Changing a nanobody against a heavy metal-binding domain-containing protein

The target, a heavy metal-binding domain-containing protein from the Terrabacteria group: MVEEAIHSQKEAERAIAEKQKSLASMLITSGFNFDGYKIRKYSGYISGDAAVQVSRGQEGIFASPTNVGDALMANLSNIRREALSELKEAAYALGCNAVIGVDFDYLTLDPETVNARGGTLYMPYVFGVTANGNAVIIEEQ

The starting nanobody: QVQLVESGGGLVQVGGSLRLSCVVSGSIFGLYFMGWYRQAPGKRREMVADITSSGRLIYAGSVKGRFTISRDNAKKTSYLQMNNVKPEDTGVYYCRLFGYGTYWGQGTQVTVSS

This is the structural model for those sequences.
């Protein structure tokens, strides 16, 4: 009973680890095929996104400057990696094992709004990465 | 190094049930799909059921509603539950893995008797 439960938990943990390794190594390309494979099914256009908010800092003669570019560079690889991870998860959810036509879009959002007194309220900058592609099932020829 | 071992085949009466199992040993690169195929004497091997790594199912029309495929990723095993079997279900049933690679089991005989 307890020994069987411990064994079953270890098997489940091993399966989760194997899934994550398999997702990390999912074949992706900016092209439209993979040498040695045929596309069995096209399942849909998918995307994965990641974003980071960056403080604007204070403005005015007494405020310290904020370098938004430095904050973006410090996070660039992380948000790109997360966007790719979400793209691969989306393909997996559709039952696919590859993504073709992969492309990245980068965006910046400079949101602002008006407070109750009519002044401008600046929200943090948002920097984002979107990974896009077509989820496919490929099979060795 | 990858081996697929089927079990559960045998003789079953019309209208009966049988459960086939396929255990995978060895390391498989990447996401793989599991399936069951069958071959009757003098016929081509045909797909019976496929299941993707995320659990999506595809059945041949002739078995839909009677057969159920499932997989246990922790045990690296697929199952084919055959219910309400008919004489035309007789044949050799093969386990298959496919995707980045393709692998077949040796097959297990299913014979439906009246």
């Amino acid at each position: 009973m307890v020994e069987e439960a411990i064994h079953s938990q270890k098997e489940a943990e091993r399966a989760i680890a194997e899934k994550q390794k398999s997702l990390a190594s999912m074949l992706i390309t900016s092209g439209f095929n993979f040498d040695g494979y045929k596309i069995r099914k096209y399942s849909g256009y998918i995307s994965g996104d990641a974003a980071v908010q960056v403080s604007r800092g204070q403005e005015g003669i007494f405020a310290s400057p904020t370098n938004v570019g430095d904050a973006l560079m410090a996070n660039l690889s992380n948000i790109r990696r997360e966007a790719l991870s979400e793209l691969k998860e989306a393909a997996y959810a559709l039952g696919c094992n590859a993504v073709i036509g992969v492309d990245f879009d980068y965006l910046t959002l400079d949101p602002e709004t008006v407070n109750a007194r009519g002044g401008t309220l600046y929200m943090p900058y948002v920097f984002g990465v979107t990974a896009n592609g077509n989820a496919v099932i490929i099979e060795e020829q | 190094q990858v081996q697929l071992v089927e079990s559960g085949g045998g003789l079953v009466q019309v209208g009966g049930s049988l459960r086939l199992s396929c255990v995978v040993s060895g390391s498989i690169f990447g996401l793989y799909f599991m399936g069951w195929y069958r071959q009757a004497p003098g016929k081509r091997r045909e797909m019976v059921a496929d299941i993707t790594s995320s659990g999506r199912l595809i059945y041949a029309g002739s078995v839909k509603g009677r057969f159920t495929i499932s997989r246990d990723n922790a045990k690296k095993t697929s199952y084919l539950q055959m219910n309400n079997v008919k004489p035309e279900d007789t044949g050799v049933y093969y386990c298959r893995l496919f995707g980045y690679g393709t692998y077949w089991g040796q097959g297990t005989q299913v014979t439906v008797s009246s």

The site combines target helix residues (Ser22, Ser25, Tyr92 to Leu94), loop residues (Met26, Leu27, Gly95, Cys96) and strand residues (Tyr37, Arg40, Asn97, Ile137 to Glu140). Of the nanobody's binding loops, CDR1 lies across target Ser22, Ser25 and Asn97, CDR2 follows Tyr92 to Gly95 and forms a salt bridge from its Asp50 to target Arg40, and CDR3 runs beside Ile138 to Glu140.

Residues are numbered sequentially along each chain, without an antibody numbering scheme. Every structure and outcome here is computed, and none has been measured. The starting nanobody is our first running best.

Q: What happens when CDR3 takes F98E and Y100F?

A: The mutant is predicted to bind far worse, and the model cannot place it reliably. Binder Phe98 rests against target Arg40 and Glu139, so a glutamate there might be repelled by Glu139. Binder Tyr100 hydrogen-bonds to the backbone of target Leu27 and Asn97, which requires the hydroxyl that phenylalanine lacks. Either change could be responsible.

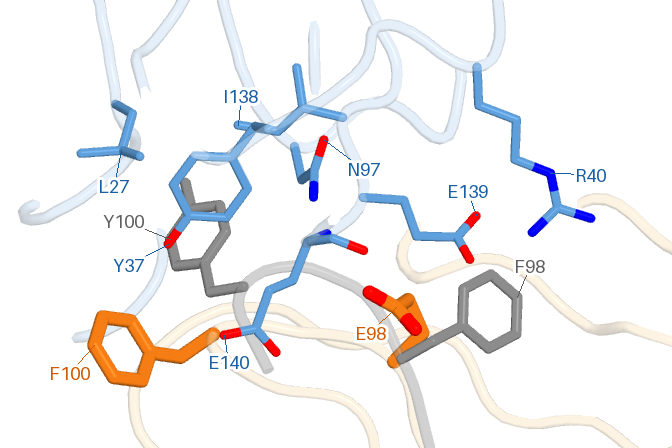
Y100F and F98E are overlaid on the earlier pose near target Leu27, Arg40 and Glu139, with old side chains gray, new ones orange and target residues blue. These views use one predicted model apiece and draw its polar contacts as dashes; the text counts only contacts that most of the models share.

Q: How about R56K in CDR2 with Y100I in CDR3?

A: By the model, this mutant is much less likely to bind, and its position is uncertain. Lysine keeps the charge of binder Arg56 but may not reproduce its hydrogen bonds to the backbone of target Ala93 and Leu94. Isoleucine gives up both the tyrosine's hydroxyl and the ring that nestles among target Leu27, Tyr37, Asn97 and Ile138.

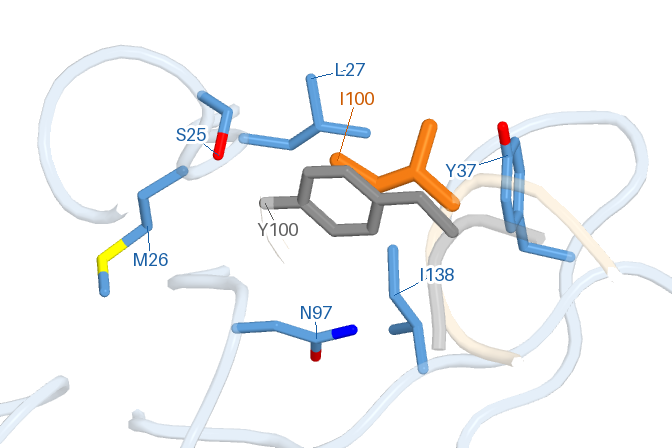
Y100I is shown with target Leu27, Tyr37, Asn97 and Ile138.

Q: Suppose we pair R56I with G99E in CDR3?

A: A far weaker binder is expected, with no dependable pose. Isoleucine's side chain cannot make the arginine's hydrogen bonds. Binder Gly99 bonds backbone to backbone with target Glu140, and a glutamate here plausibly brings bulk and negative charge too near an acidic strand.

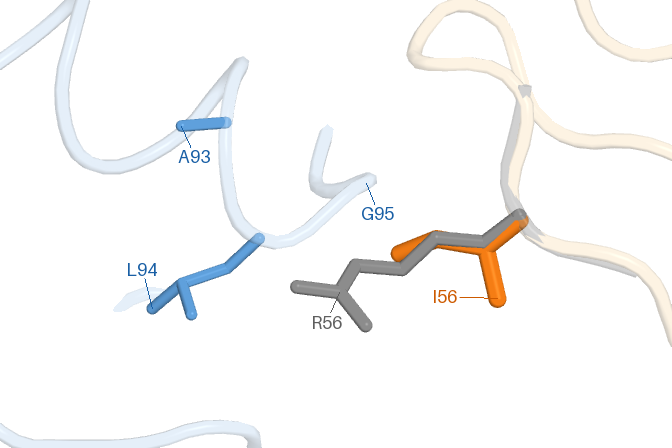
R56I is overlaid on the earlier pose beside target Ala93, Leu94 and Gly95.

Q: What do L31V in CDR1 and R96I in CDR3 do?

A: Predicted binding falls sharply, and no clear complex emerges. Binder Leu31 touches target Ser22, Tyr92 and Asn97, which the shorter valine may struggle to reach. Replacing binder Arg96 removes a like charge near target Arg40, but also removes the salt bridge to target Glu139.

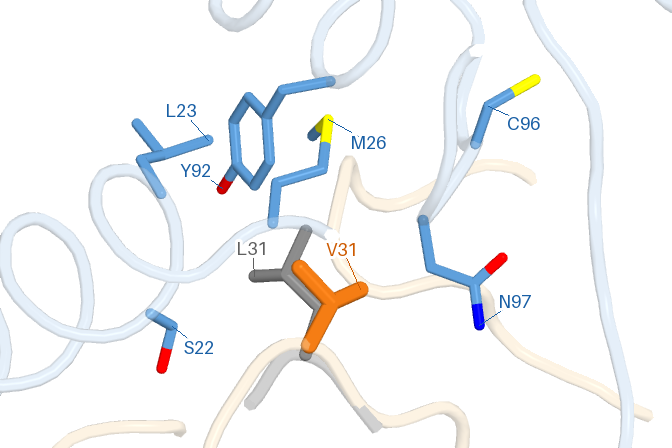
L31V is set on the earlier pose among target Ser22, Tyr92 and Asn97.

Q: And S53R in CDR2 together with F98Y?

A: The model rates this pair far less likely to bind and leaves its placement unresolved. Binder Ser53 bonds to target Tyr92 through its backbone, which arginine could do in principle, and tyrosine only adds a hydroxyl to the ring lying against target Arg40 and Glu139. The old contacts do not explain so large a loss.

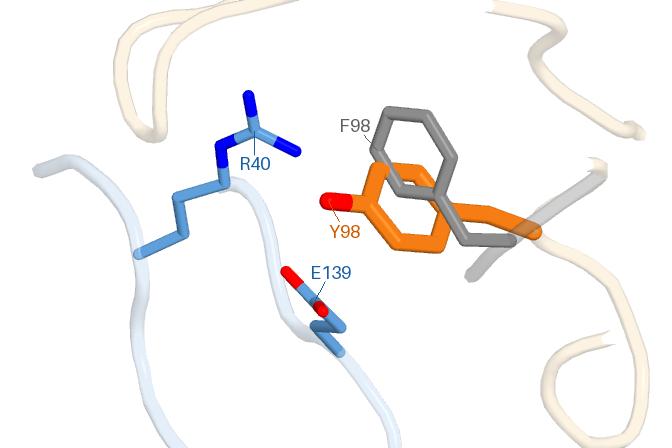
F98Y is overlaid on the earlier pose next to target Arg40 and Glu139.

Q: What follows from the neighboring CDR3 changes F98L and G99D?

A: This mutant is expected to be a much weaker binder, without a trustworthy pose. Leucine stays hydrophobic but lacks the flat face that binder Phe98 offers target Arg40 and Glu139. Aspartate puts an acid where the binder's backbone meets target Glu140, so repulsion may contribute.

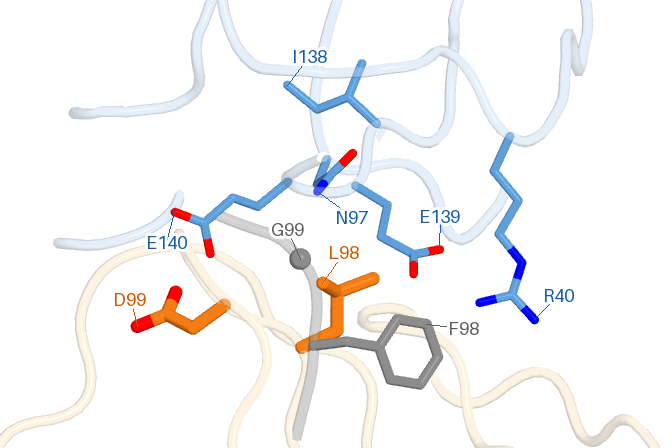
F98L and G99D appear on the earlier pose with target Arg40, Glu139 and Glu140.

Q: Where does F33A in CDR1, combined with S53N, take us?

A: To a mutant predicted to bind far worse, which the model cannot seat with confidence. Binder Phe33 covers target Asn97 and Ile137, and alanine probably leaves a gap there. Whatever asparagine does near target Tyr92 cannot be separated from that loss.

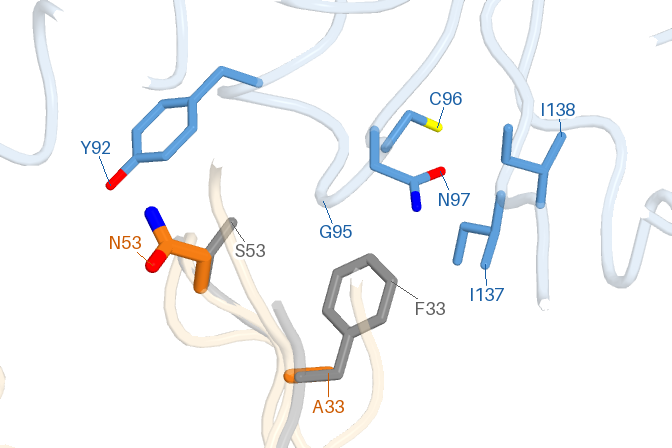
F33A and S53N are laid on the earlier pose near target Tyr92, Asn97 and Ile137.

Q: What if two threonines change, T52K in CDR2 and T102I in CDR3?

A: Binding becomes much less likely, by the model, and the pose is unsettled. Binder Thr52 sits against target Gly95, where a long, charged lysine may not fit. Binder Thr102 bonds to target Glu140 through its backbone, so any harm from isoleucine would probably be indirect.

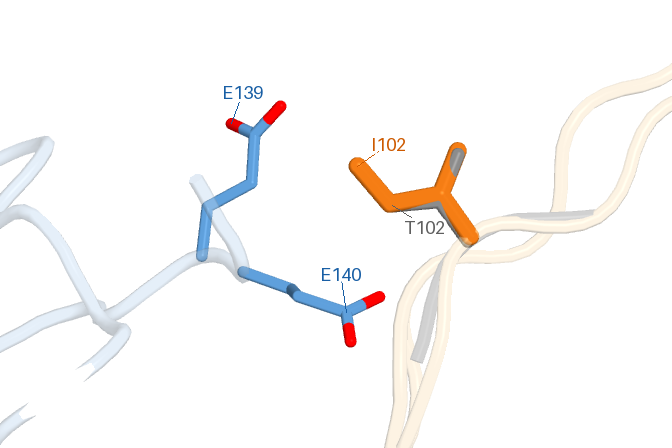
T102I is overlaid on the earlier pose beside target Glu139 and Glu140.

Q: How does CDR3 respond to G99M and Y100L?

A: The prediction is far worse binding, with no reliable arrangement of the chains. Methionine is uncharged, so if it disturbs the backbone pairing with target Glu140, bulk or lost flexibility is the likelier cause. Leucine, however, cannot make the tyrosine's bonds to target Leu27 and Asn97, and that alone might suffice.

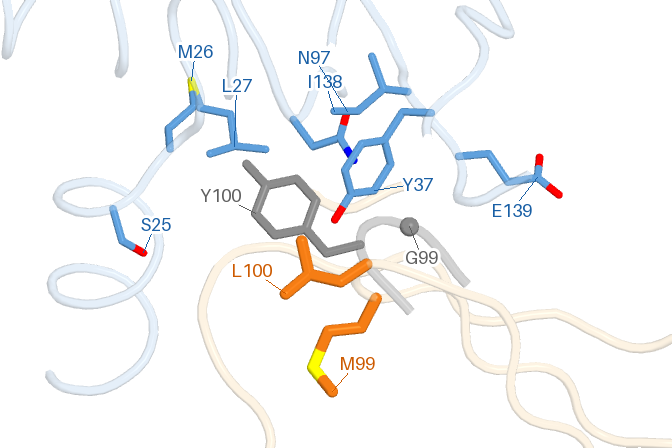
Y100L and G99M sit on the earlier pose among target Leu27, Tyr37, Asn97 and Ile138.

Q: What would you expect from T52G and R56N, both in CDR2?

A: This mutant is predicted to bind better, and it becomes the running best. Binder Gly52 has no steady contact where threonine touched target Gly95. Binder Asn56 trades the arginine's hold on target Ala93 and Leu94 for contact with Gly95 and a hydrogen bond to its backbone, while binder Ser54 loses its own bond to Gly95. Smaller residues may let the loop settle more comfortably, though neither change can be credited alone.

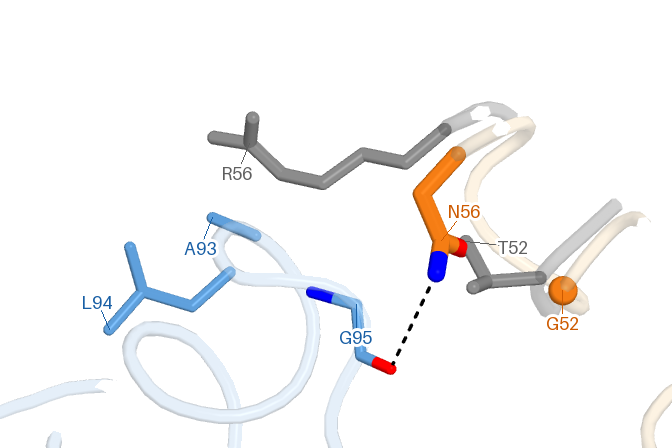
R56N and T52G are shown with target Ala93, Leu94 and Gly95.

Q: With those changes carried forward, what comes of F33L and R96Q?

A: A much weaker binder than the running best is expected, and its pose is in doubt. Leucine may cover target Asn97 and Ile137 less well than the phenylalanine ring does. Glutamine is polar but neutral, so it cannot keep the salt bridge to target Glu139.

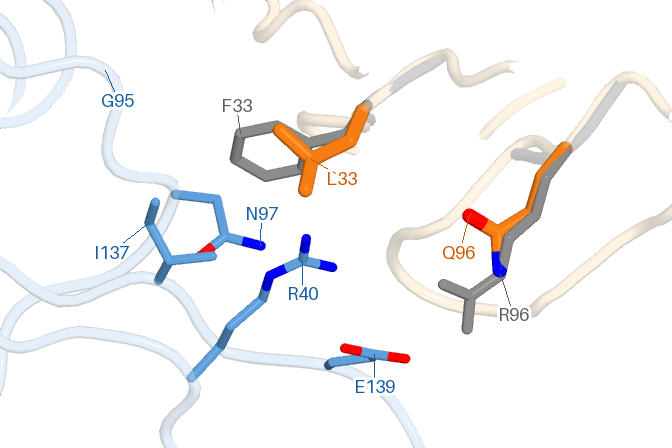
F33L and R96Q are overlaid on the earlier pose near target Asn97, Ile137 and Glu139.

Q: What about F29I in CDR1 and G101D in CDR3?

A: By the model, the mutant is far less likely to bind and finds no convincing position. Binder Phe29 leans on target Ser25, and binder Gly101 only grazes target Glu140. Such modest contacts leave the loss partly unexplained, although aspartate could repel Glu140 or reshape the loop.

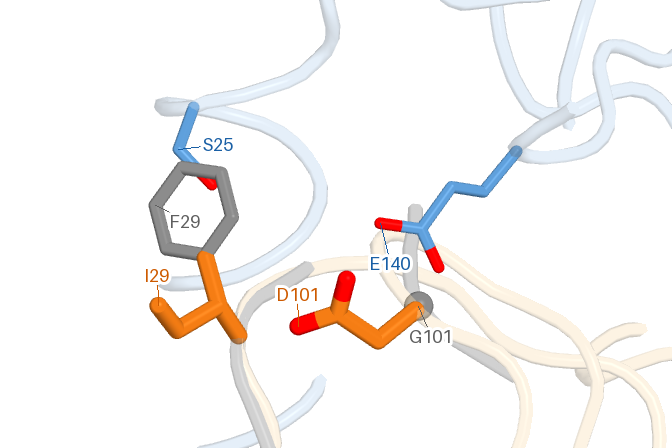
F29I and G101D appear on the earlier pose with target Ser25 and Glu140.

Q: How do two asparagines, G99N and Y100N, fare?

A: The mutant is predicted to bind much worse, and no firm pose results. Asparagine can form hydrogen bonds, but it is probably too short to fill the tyrosine's place among target Leu27, Tyr37, Asn97 and Ile138. At binder position 99 it may also hinder the backbone pairing with target Glu140.

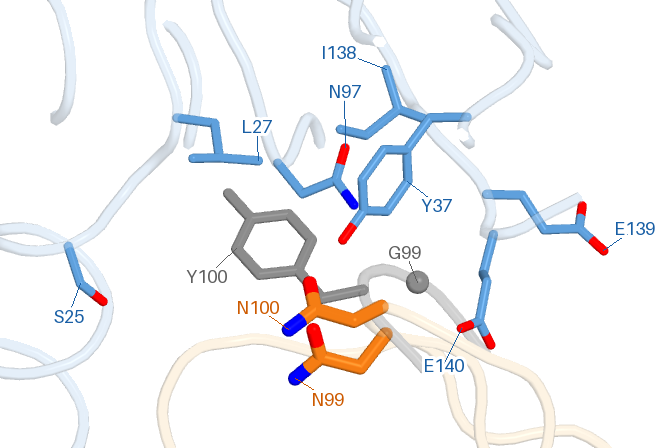
Y100N and G99N are laid on the earlier pose near target Leu27, Tyr37, Asn97 and Glu140.

Q: What happens when CDR2 takes S53W and S54L?

A: The mutant is expected to be a stronger binder, and both changes join the running best. Both serines had hydrogen bonds with target Tyr92, and Ser54 also rested against it. Now binder Trp53 bonds to the Tyr92 backbone and spreads over target Tyr92, Gly95, Cys96 and Asn97, while binder Leu54 lies against target Leu94 and Gly95.

Elsewhere, binder Asp50 gains close contact with target Arg40, and binder Asn56 stops pressing on Gly95. Large hydrophobic side chains can shield backbone as well as other side chains from water, so the gain plausibly reflects broader coverage by the pair.

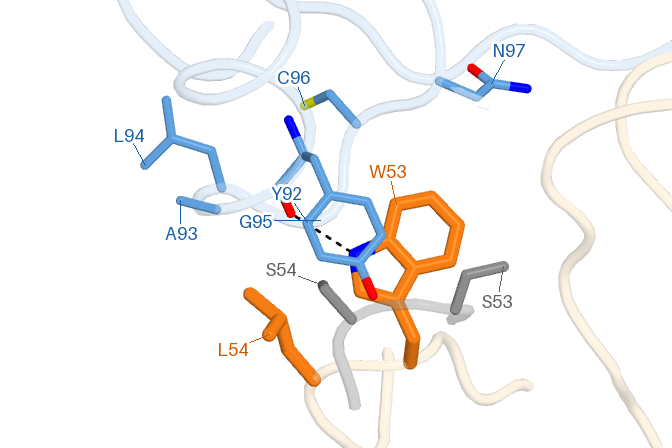
S53W and S54L are shown along target Tyr92 to Asn97.

Q: From there, what do F29L in CDR1 and L57A in CDR2 do?

A: The mutant is predicted to bind worse, so the running best stands. Binder Leu29 only brushes target Ser25, where phenylalanine made fuller contact, and binder Ala57 loses the leucine's faint touch on target Arg40 and Ile137. Binder Leu54 shifts from target Leu94 to Tyr92 and Ala93, and binder Asp50 sits less snugly against Arg40. These peripheral residues may help position the rest.

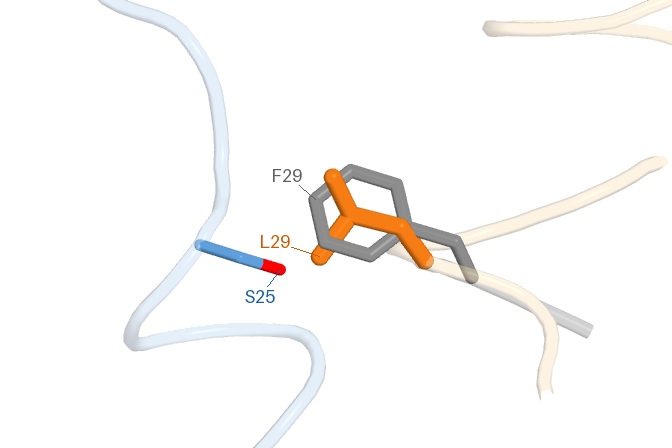
F29L is shown beside target Ser25.

Q: And if we combine F33N with W53Y?

A: Binding is far less likely, by the model, which offers no secure pose. Asparagine removes the ring over target Asn97 and Ile137. Tyrosine is aromatic, but it is smaller than tryptophan and carries its hydrogen-bond donor elsewhere, so it may miss the backbone of target Tyr92.

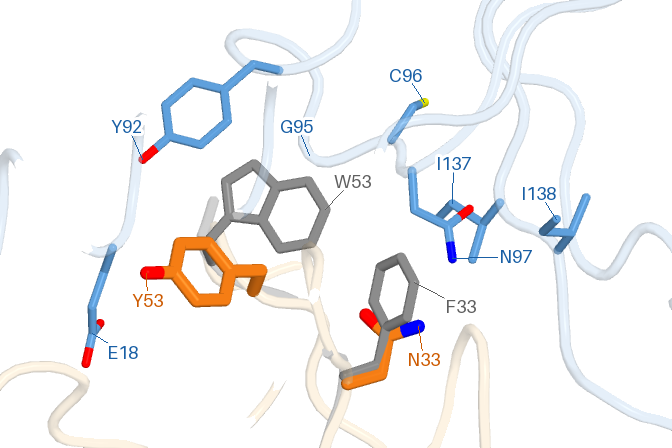
W53Y and F33N are shown with target Tyr92, Gly95, Asn97 and Ile137.

The best design overall carries T52G, S53W, S54L and R56N. It is predicted to bind far better than the start, with a confidently modelled interface.

Its sequence: QVQLVESGGGLVQVGGSLRLSCVVSGSIFGLYFMGWYRQAPGKRREMVADIGWLGNLIYAGSVKGRFTISRDNAKKTSYLQMNNVKPEDTGVYYCRLFGYGTYWGQGTQVTVSS

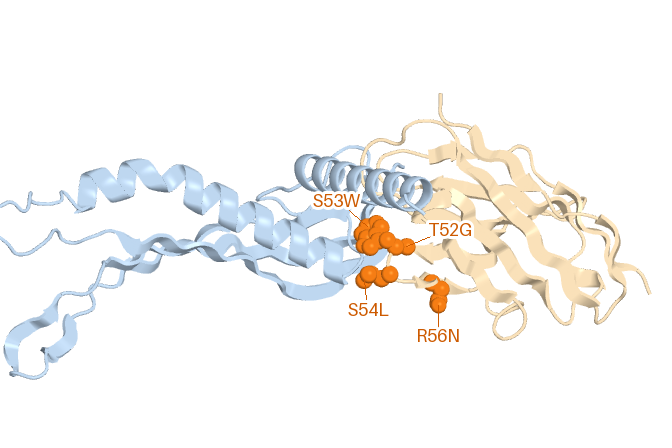
The final complex is shown with the target pale blue, the binder pale orange and the side chains that differ from the start as orange spheres.

So what does this target want from a binder? In CDR2, the predictions favor large hydrophobic side chains over target Tyr92 to Asn97, namely Trp53, which also donates a hydrogen bond, and Leu54. These come alongside the smaller Gly52 and Asn56, with the acidic Asp50 facing target Arg40. In CDR1 they favor keeping hydrophobic bulk: Phe29 at target Ser25, Leu31 among Ser22, Tyr92 and Asn97, and Phe33 over Asn97 and Ile137.

In CDR3 they favor the positive Arg96 for target Glu139, the flat Phe98 against Arg40 and Glu139, and Tyr100 with both ring and hydroxyl, while Gly99 and Thr102 hold target Glu140 through their backbones. They argue against shrinking the aromatic residues, neutralizing binder position 96, giving position 99 a side chain, or placing acids near target Glu139 and Glu140. Because every change comes paired with another, each preference for a single position remains an inference.